A phenylalanine stood out at this site on the target, an iron-sulfur cluster biosynthesis family protein from Bacillaceae, or possibly one domain of it. The binder was an antibody Fv, numbered sequentially along each chain. Every structure and binding effect described here, however plausible, is a prediction rather than a measurement.

Target sequence: MTPTISLDEDAKKFIEKKGNILTIFRSDVRSCCFVYEDVGVKYNSPKNVNYQYIEQEGLSIYVQNNLYFKNNHLNVGLSGIGPFKNIYIEGLDRF

Starting design: VH: QVQLQESGPGLVAPSQSLSITCTVSGFSPTVVTDNWVRQPPGKGLEWLGMINSSGRTLYNSALKSRLSISKDNSKSQVFLKMNSLHTDDTARYYCARSDLDGKLYWGQGTTLTVSS VL: DIVLTQSPASLSASVGETVTITCRASGNIGNLLAWYQQKQGKSPQLLVYYTNNLYDGVPSRFSGSGSGTQYSLKINSLQPEDFGSYYCQHSDPRPITFGGGTKLEIK

In silico complex, binder last:
Amino acid sequence: MTPTISLDEDAKKFIEKKGNILTIFRSDVRSCCFVYEDVGVKYNSPKNVNYQYIEQEGLSIYVQNNLYFKNNHLNVGLSGIGPFKNIYIEGLDRF
Amino acid sequence: QVQLQESGPGLVAPSQSLSITCTVSGFSPTVVTDNWVRQPPGKGLEWLGMINSSGRTLYNSALKSRLSISKDNSKSQVFLKMNSLHTDDTARYYCARSDLDGKLYWGQGTTLTVSS
Amino acid sequence: DIVLTQSPASLSASVGETVTITCRASGNIGNLLAWYQQKQGKSPQLLVYYTNNLYDGVPSRFSGSGSGTQYSLKINSLQPEDFGSYYCQHSDPRPITFGGGTKLEIK
């Protein structure tokens, strides 16, 4: 099921500067005693078919099939300090 | 040419609330991300949170219940509010602004002492 | 949350020496690591981001390296202005976290 996406304006402009591509993938975080689901981002197209494709506001957005979002909706924001910036994703539906 | 200046109360009693203002002067781009960072005396840096130009905030998870970051673009100001202060909140508080080109501007910081 | 552990906590070195400071992450951070310098009484200054990219104006004697959970900042031929504290920082995807710091003192 293809999720709906809210793009913050500064996140959109950042992705445009990176080449208009956002790939959102599952990135589990390991701690001493547990693993929990999280998300990672890349700014190039994925190499396999395990992604949903969404064209929105001039951007090509890929969302890995094994990610689930509350109300099937995700928010795309921008964080970071100086040139060290990253897109962050909100709305992940964790168990 | 962009300059940031933090201002705050200096001394606050425990259990009270903190409000620190970051005032931005000079020509600044409108698409920016503002971060708050603190440093207890003799200790390392701790990220508190950020606000982006869309008004969306992100907070340090350990402090999230006590923090609020907001801004007033008409006054070129970014605000940090922290409730239920402890003596452990004694620190120098910095604001930092980043634009989309990656330019990074720091304030000089302002010291908060939490003491009865 | 990711925890960053820096080592050593402090070190002494002479002008002209080469030093290496390390930062270990509690989990794989995918090269999303930055290094800062802070001189006493001053705001932090960015040195390196995305593991090995020098920030504008940073001398080439600074270099970063690493992958996975292990990262390093190398300072070749120390200059008097290089003494101070150094912090690693990661930023993916949340929250932003700093290491505990390394104090570099003149011997």

That phenylalanine, target F84, lay among light-chain L32, A34, Y49, Y50, Q89 and S91. Both chains gripped the target loop just before it, G80 to P83, while CDR-H2 faced the target's acidic D8, D10 and E90. Each trial was made on the parent sequence, the best design up to then, and compared with it.

## Trial 1: heavy-chain 99

With D to F at position 99, in CDR-H3, binding to the target probably deteriorated sharply. The aspartate had only grazed target G82 and K85. The phenylalanine found no lasting partner, and the binder docked differently. A bulky ring may have disturbed the shape of CDR-H3, so sparse contacts need not mean a position is free to change.

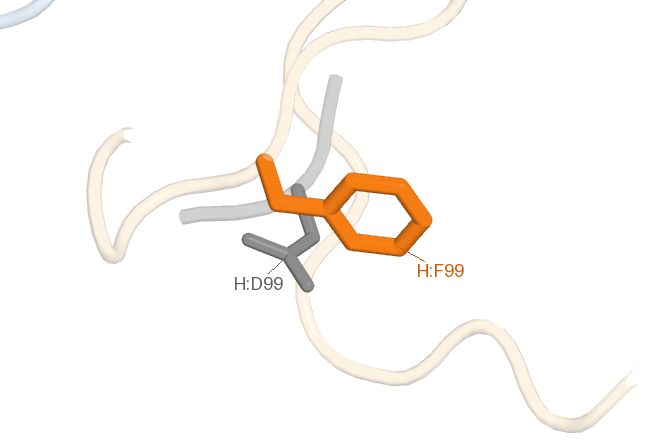
Heavy-chain D to F at position 99, with the old binder laid onto the new pose, old side chain gray and new orange; target residues, blue in close-ups, are too distant to appear. Dashes in these pictures mark polar contacts in a single prediction; a bond that most other predictions lack is treated as absent in the text.

## Trial 2: heavy-chain 102

When G to M at position 102 was made, also in CDR-H3, the binder was predicted to bind worse. The glycine had brushed target G82 and P83, whereas the methionine lay against target C32 in a different pose. Glycine permits tight turns and close approach, and the original fit may have needed either.

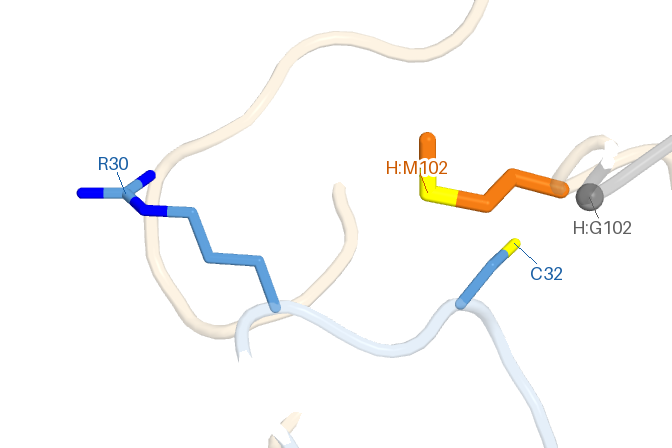
Heavy-chain G to M at position 102, with the old binder laid onto the new pose, near target R30 and C32.

## Trial 3: heavy-chain 104

As for L to M at position 104, in CDR-H3, the modelled binder ended up binding worse. Both side chains rested on target I81 and G82. Farther off, heavy-chain N52 traded its hydrogen bond to target D8 for one to the target's L78 backbone. Branched leucine may fit more snugly than flexible methionine, though the local contacts did not reveal why.

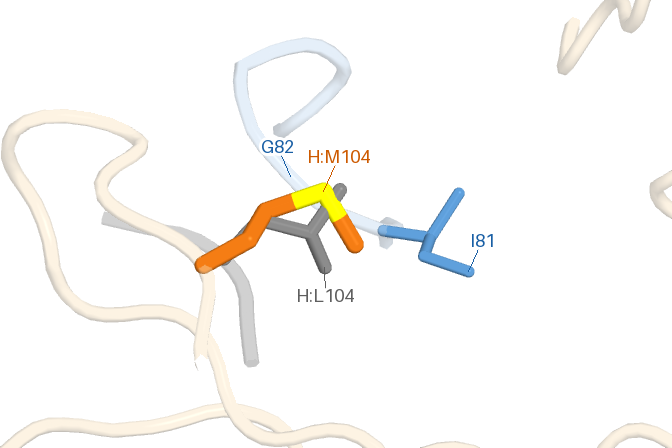
Heavy-chain L to M at position 104, with target I81 and G82.

## Trial 4: heavy-chain 104

For the variant with L to E at position 104, binding probably weakened. The pose changed, and the glutamate met target C33 and F34 instead of I81 and G82. Burying a charge against isoleucine is costly. Together with the methionine result, this suggested that both leucine's nonpolar character and its shape mattered.

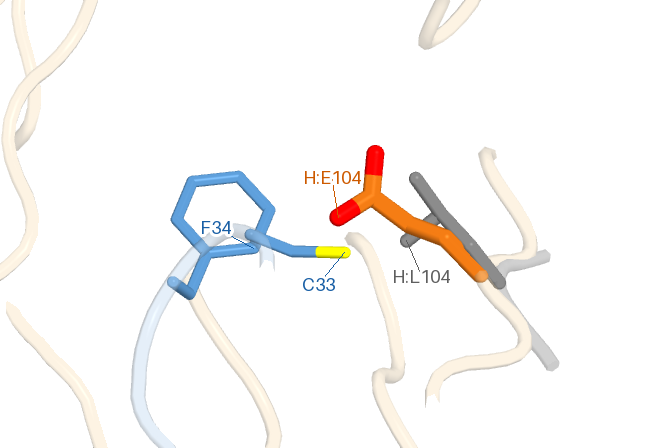
Heavy-chain L to E at position 104, with the old binder laid onto the new pose, near target C33 and F34.

## Trial 5: heavy-chain 52

Once N to K at position 52 was made, in CDR-H2, the binder was expected to bind about equally well. The asparagine had hydrogen-bonded to target D8 and touched D10. Lysine formed salt bridges with both and bonded to the target's L78 backbone, but heavy-chain V31, S54 and R56 lost contacts. Those losses, and the cost of stripping water from charges, may have cancelled the gain.

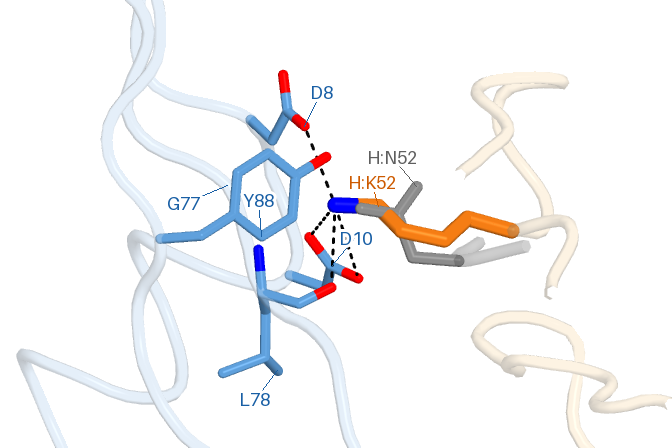
Heavy-chain N to K at position 52, with target D8, D10, G77, L78 and Y88.

## Trial 6: light-chain 89

As for Q to M at position 89, in CDR-L3, predicted binding came out worse. Either residue pressed against target F84, and heavy-chain S98 even gained a hydrogen bond to target K85. The contacts left the decline unexplained, but a greasier neighbor for the ring was evidently no automatic benefit.

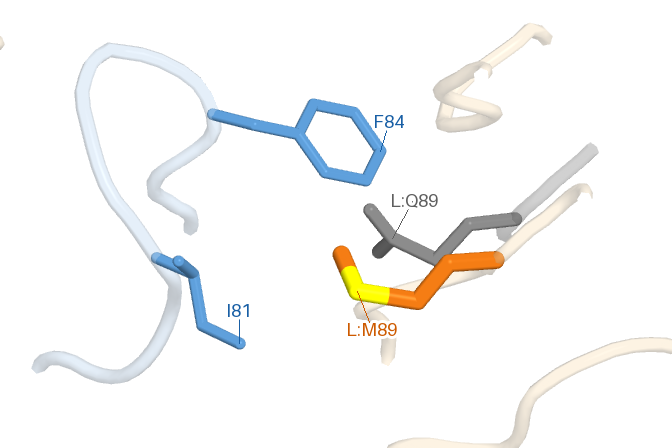
Light-chain Q to M at position 89, with target I81 and F84.

## Trial 7: light-chain 95

With P to T at position 95, in CDR-L3, binding probably improved, and the swap entered the parent sequence. Neither residue held a steady contact with the target. Nearby light-chain P93, however, gained a backbone hydrogen bond to target S79 and settled against target Y88. Removing proline's backbone constraint may have let the loop lie closer.

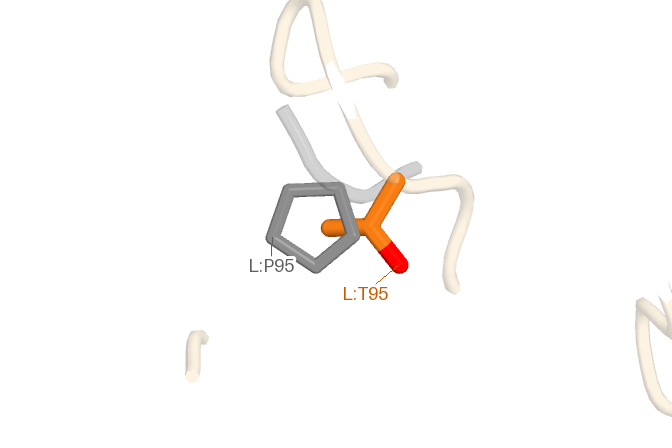
Light-chain P to T at position 95, with no target residue near enough to draw.

## Trial 8: heavy-chain 52

When N to S at position 52 was made, the binder was predicted to bind better, and the swap was kept. In this parent sequence the asparagine merely leaned on target D10, while serine hydrogen-bonded to it. Heavy-chain T33 also reached target L78, S79 and the G80 backbone, although light-chain Y50 lost its bond to the target's K85 backbone. A small donor perhaps allowed a closer approach than asparagine or lysine did.

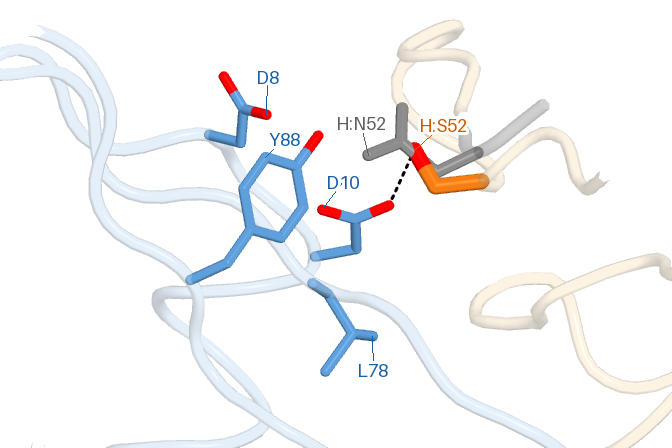
Heavy-chain N to S at position 52, with target D8, D10, L78 and Y88.

## Trial 9: heavy-chain 33

As for T to I at position 33, in CDR-H1, the binder ended up with about the same predicted affinity, so threonine stayed. Isoleucine retained the contacts with target L78, S79 and K85, but could only rest against G80, whose backbone threonine had hydrogen-bonded. Added nonpolar surface plausibly offset the missing bond.

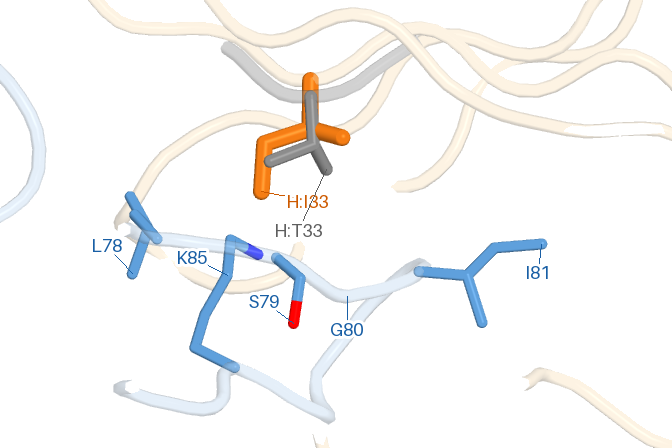
Heavy-chain T to I at position 33, with target L78, S79, G80, I81 and K85.

## Trial 10: light-chain 92

For the variant with D to N at position 92, in CDR-L3, binding probably persisted unchanged, and the swap was dropped. Both residues only skimmed target N86, so the negative charge seemed to matter little at this fringe.

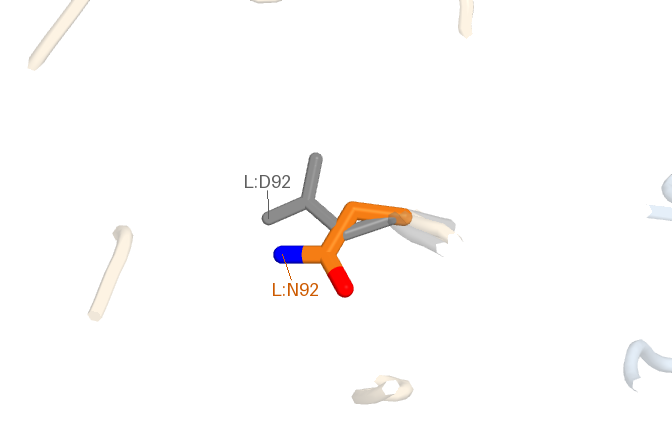
Light-chain D to N at position 92, with no target residue near enough to draw.

## Trial 11: heavy-chain 56, light-chain 32 and 92

When heavy-chain R to L at position 56 was combined with light-chain L to Y at position 32 and D to Q at position 92, the binder was expected to bind worse. In CDR-H2, arginine had formed salt bridges with target D8 and E90, whereas leucine only touched D8. In CDR-L1, tyrosine engaged target F84 more fully than leucine and bonded to the target's K85 backbone. The glutamine stayed peripheral. Losing a positive charge among acidic residues was a plausible cause, but that swap was not tested alone.

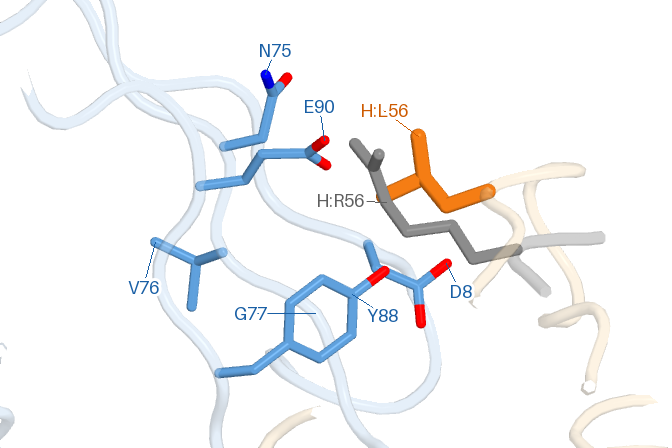
Heavy-chain R to L at position 56, with target D8, N75, V76, G77, Y88 and E90.

## Trial 12: heavy-chain 31, 33 and 58

As for V to L at position 31, T to I at position 33 and L to F at position 58 together, modelled binding ended up better, and all were carried forward. In CDR-H1, L31 added target E9 to valine's contact with D10, while I33 covered target L78, S79 and K85 without threonine's hydrogen bond. In CDR-H2, F58 took over leucine's contact with target Y88, and S52 switched its hydrogen bond from target D10 to Y88. Pairing aromatic rings may have helped, but the credit could not be assigned to one swap.

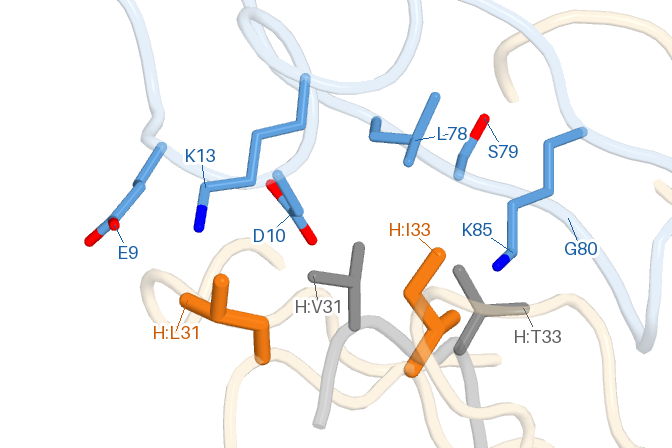
Heavy-chain T to I at position 33 and V to L at position 31, with target E9, D10, K13, L78, S79, G80 and K85.

## Trial 13: light-chain 32

With L to Y at position 32 alone, binding probably stayed about level, and leucine remained. Tyrosine kept the contact with target F84 and extended to N86, to no evident advantage. This made it a less likely culprit in trial 11, although the parent sequence had since changed.

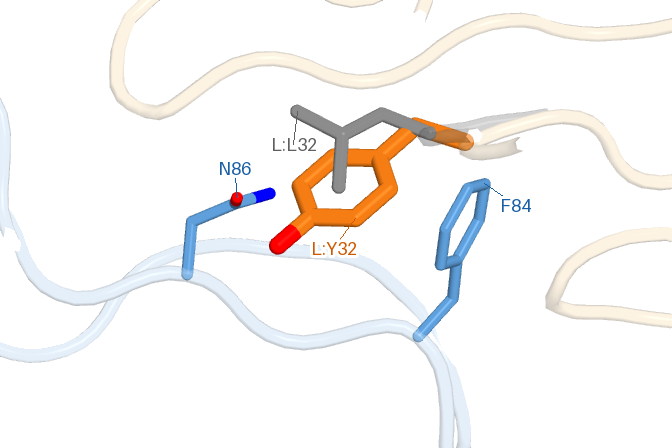
Light-chain L to Y at position 32, with target F84 and N86.

## Trial 14: light-chain 49

Once Y to F at position 49 was made, in the framework, the binder was predicted to bind about equally well, and the swap was not kept. Tyrosine had lain against target P83 and F84, and phenylalanine held only P83. The hydroxyl therefore appeared dispensable.

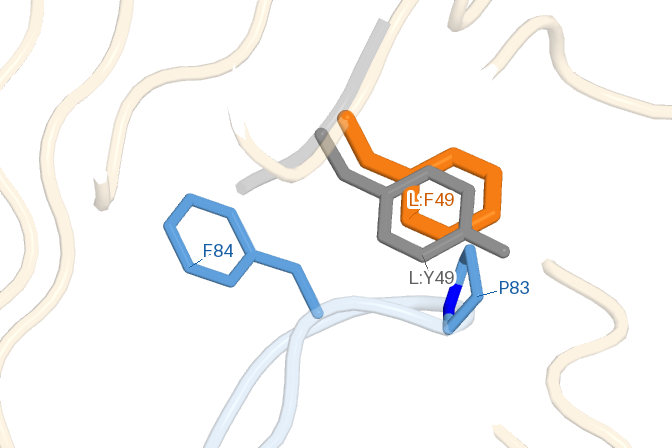
Light-chain Y to F at position 49, with target P83 and F84.

## Trial 15: heavy-chain 98, light-chain 34 and 96

As for heavy-chain S to N at position 98 with light-chain A to G at position 34 and I to P at position 96, predicted binding ended up far worse. In CDR-H3, asparagine kept serine's bond to the target's G82 backbone but lost I81. In CDR-L1, glycine gave up alanine's contact with target F84. In CDR-L3, proline still met target I81, as isoleucine had. A gap beside F84, crowding at G82 or a stiffened loop could each have contributed.

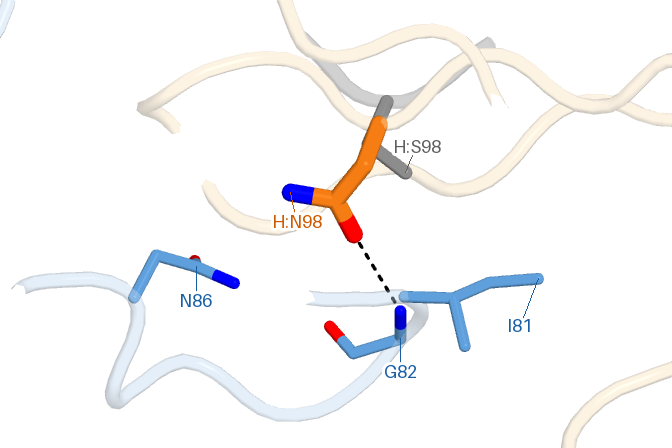
Heavy-chain S to N at position 98, with the old binder laid onto the new pose, near target I81, G82 and N86.

## Trial 16: heavy-chain 31

For the reversion, L to V at position 31, binding probably held steady, and the parent sequence stood. Valine kept target D10 but no longer reached E9. Since isoleucine at position 33 had also been neutral alone, F58 became the likeliest source of the gain in trial 12, though combined effects remained possible.

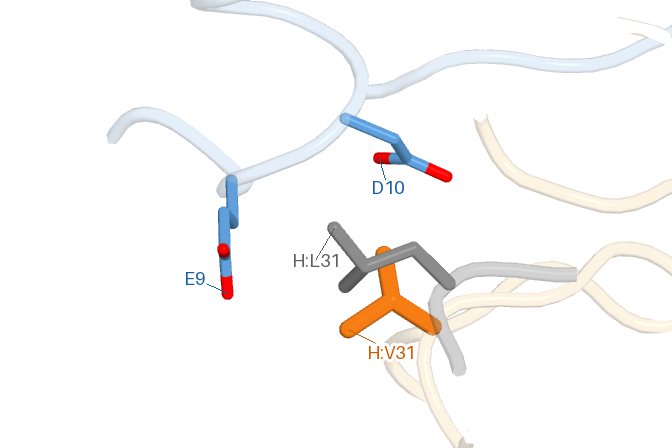
Heavy-chain L to V at position 31, with target E9 and D10.

## What the target wants

The best design came from trial 12 and was predicted to bind far better than the start, with a confidently modelled interface. It carried heavy-chain L31, I33, S52 and F58, and light-chain T95.

Final design: VH: QVQLQESGPGLVAPSQSLSITCTVSGFSPTLVIDNWVRQPPGKGLEWLGMISSSGRTFYNSALKSRLSISKDNSKSQVFLKMNSLHTDDTARYYCARSDLDGKLYWGQGTTLTVSS VL: DIVLTQSPASLSASVGETVTITCRASGNIGNLLAWYQQKQGKSPQLLVYYTNNLYDGVPSRFSGSGSGTQYSLKINSLQPEDFGSYYCQHSDPRTITFGGGTKLEIK

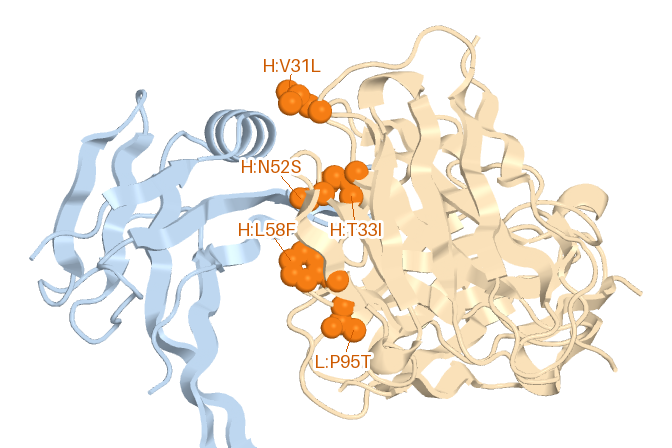
The whole final complex, target pale blue and binder pale orange, with side chains that differ from the start as orange spheres.

The predictions favor a close fit around target G80 to F84. Light-chain A34 and Q89 lined the pocket for F84, with leucine or tyrosine acceptable at light-chain 32 and either tested aromatic at 49. Target I81 and G82 suited leucine at heavy-chain 104, while heavy-chain N35 and S98 bonded to the target loop's backbone.

Around target Y88 and the acidic patch, the predictions favor a small hydrogen-bonding residue at heavy-chain 52 and, less certainly, arginine at 56 and an aromatic ring at 58. Threonine at light-chain 95 apparently helped P93 reach the same strand.

They argue against bulky replacements for heavy-chain D99 or G102, methionine or glutamate at heavy-chain 104, methionine at light-chain 89, and altering heavy-chain S98 and light-chain A34 and I96 together.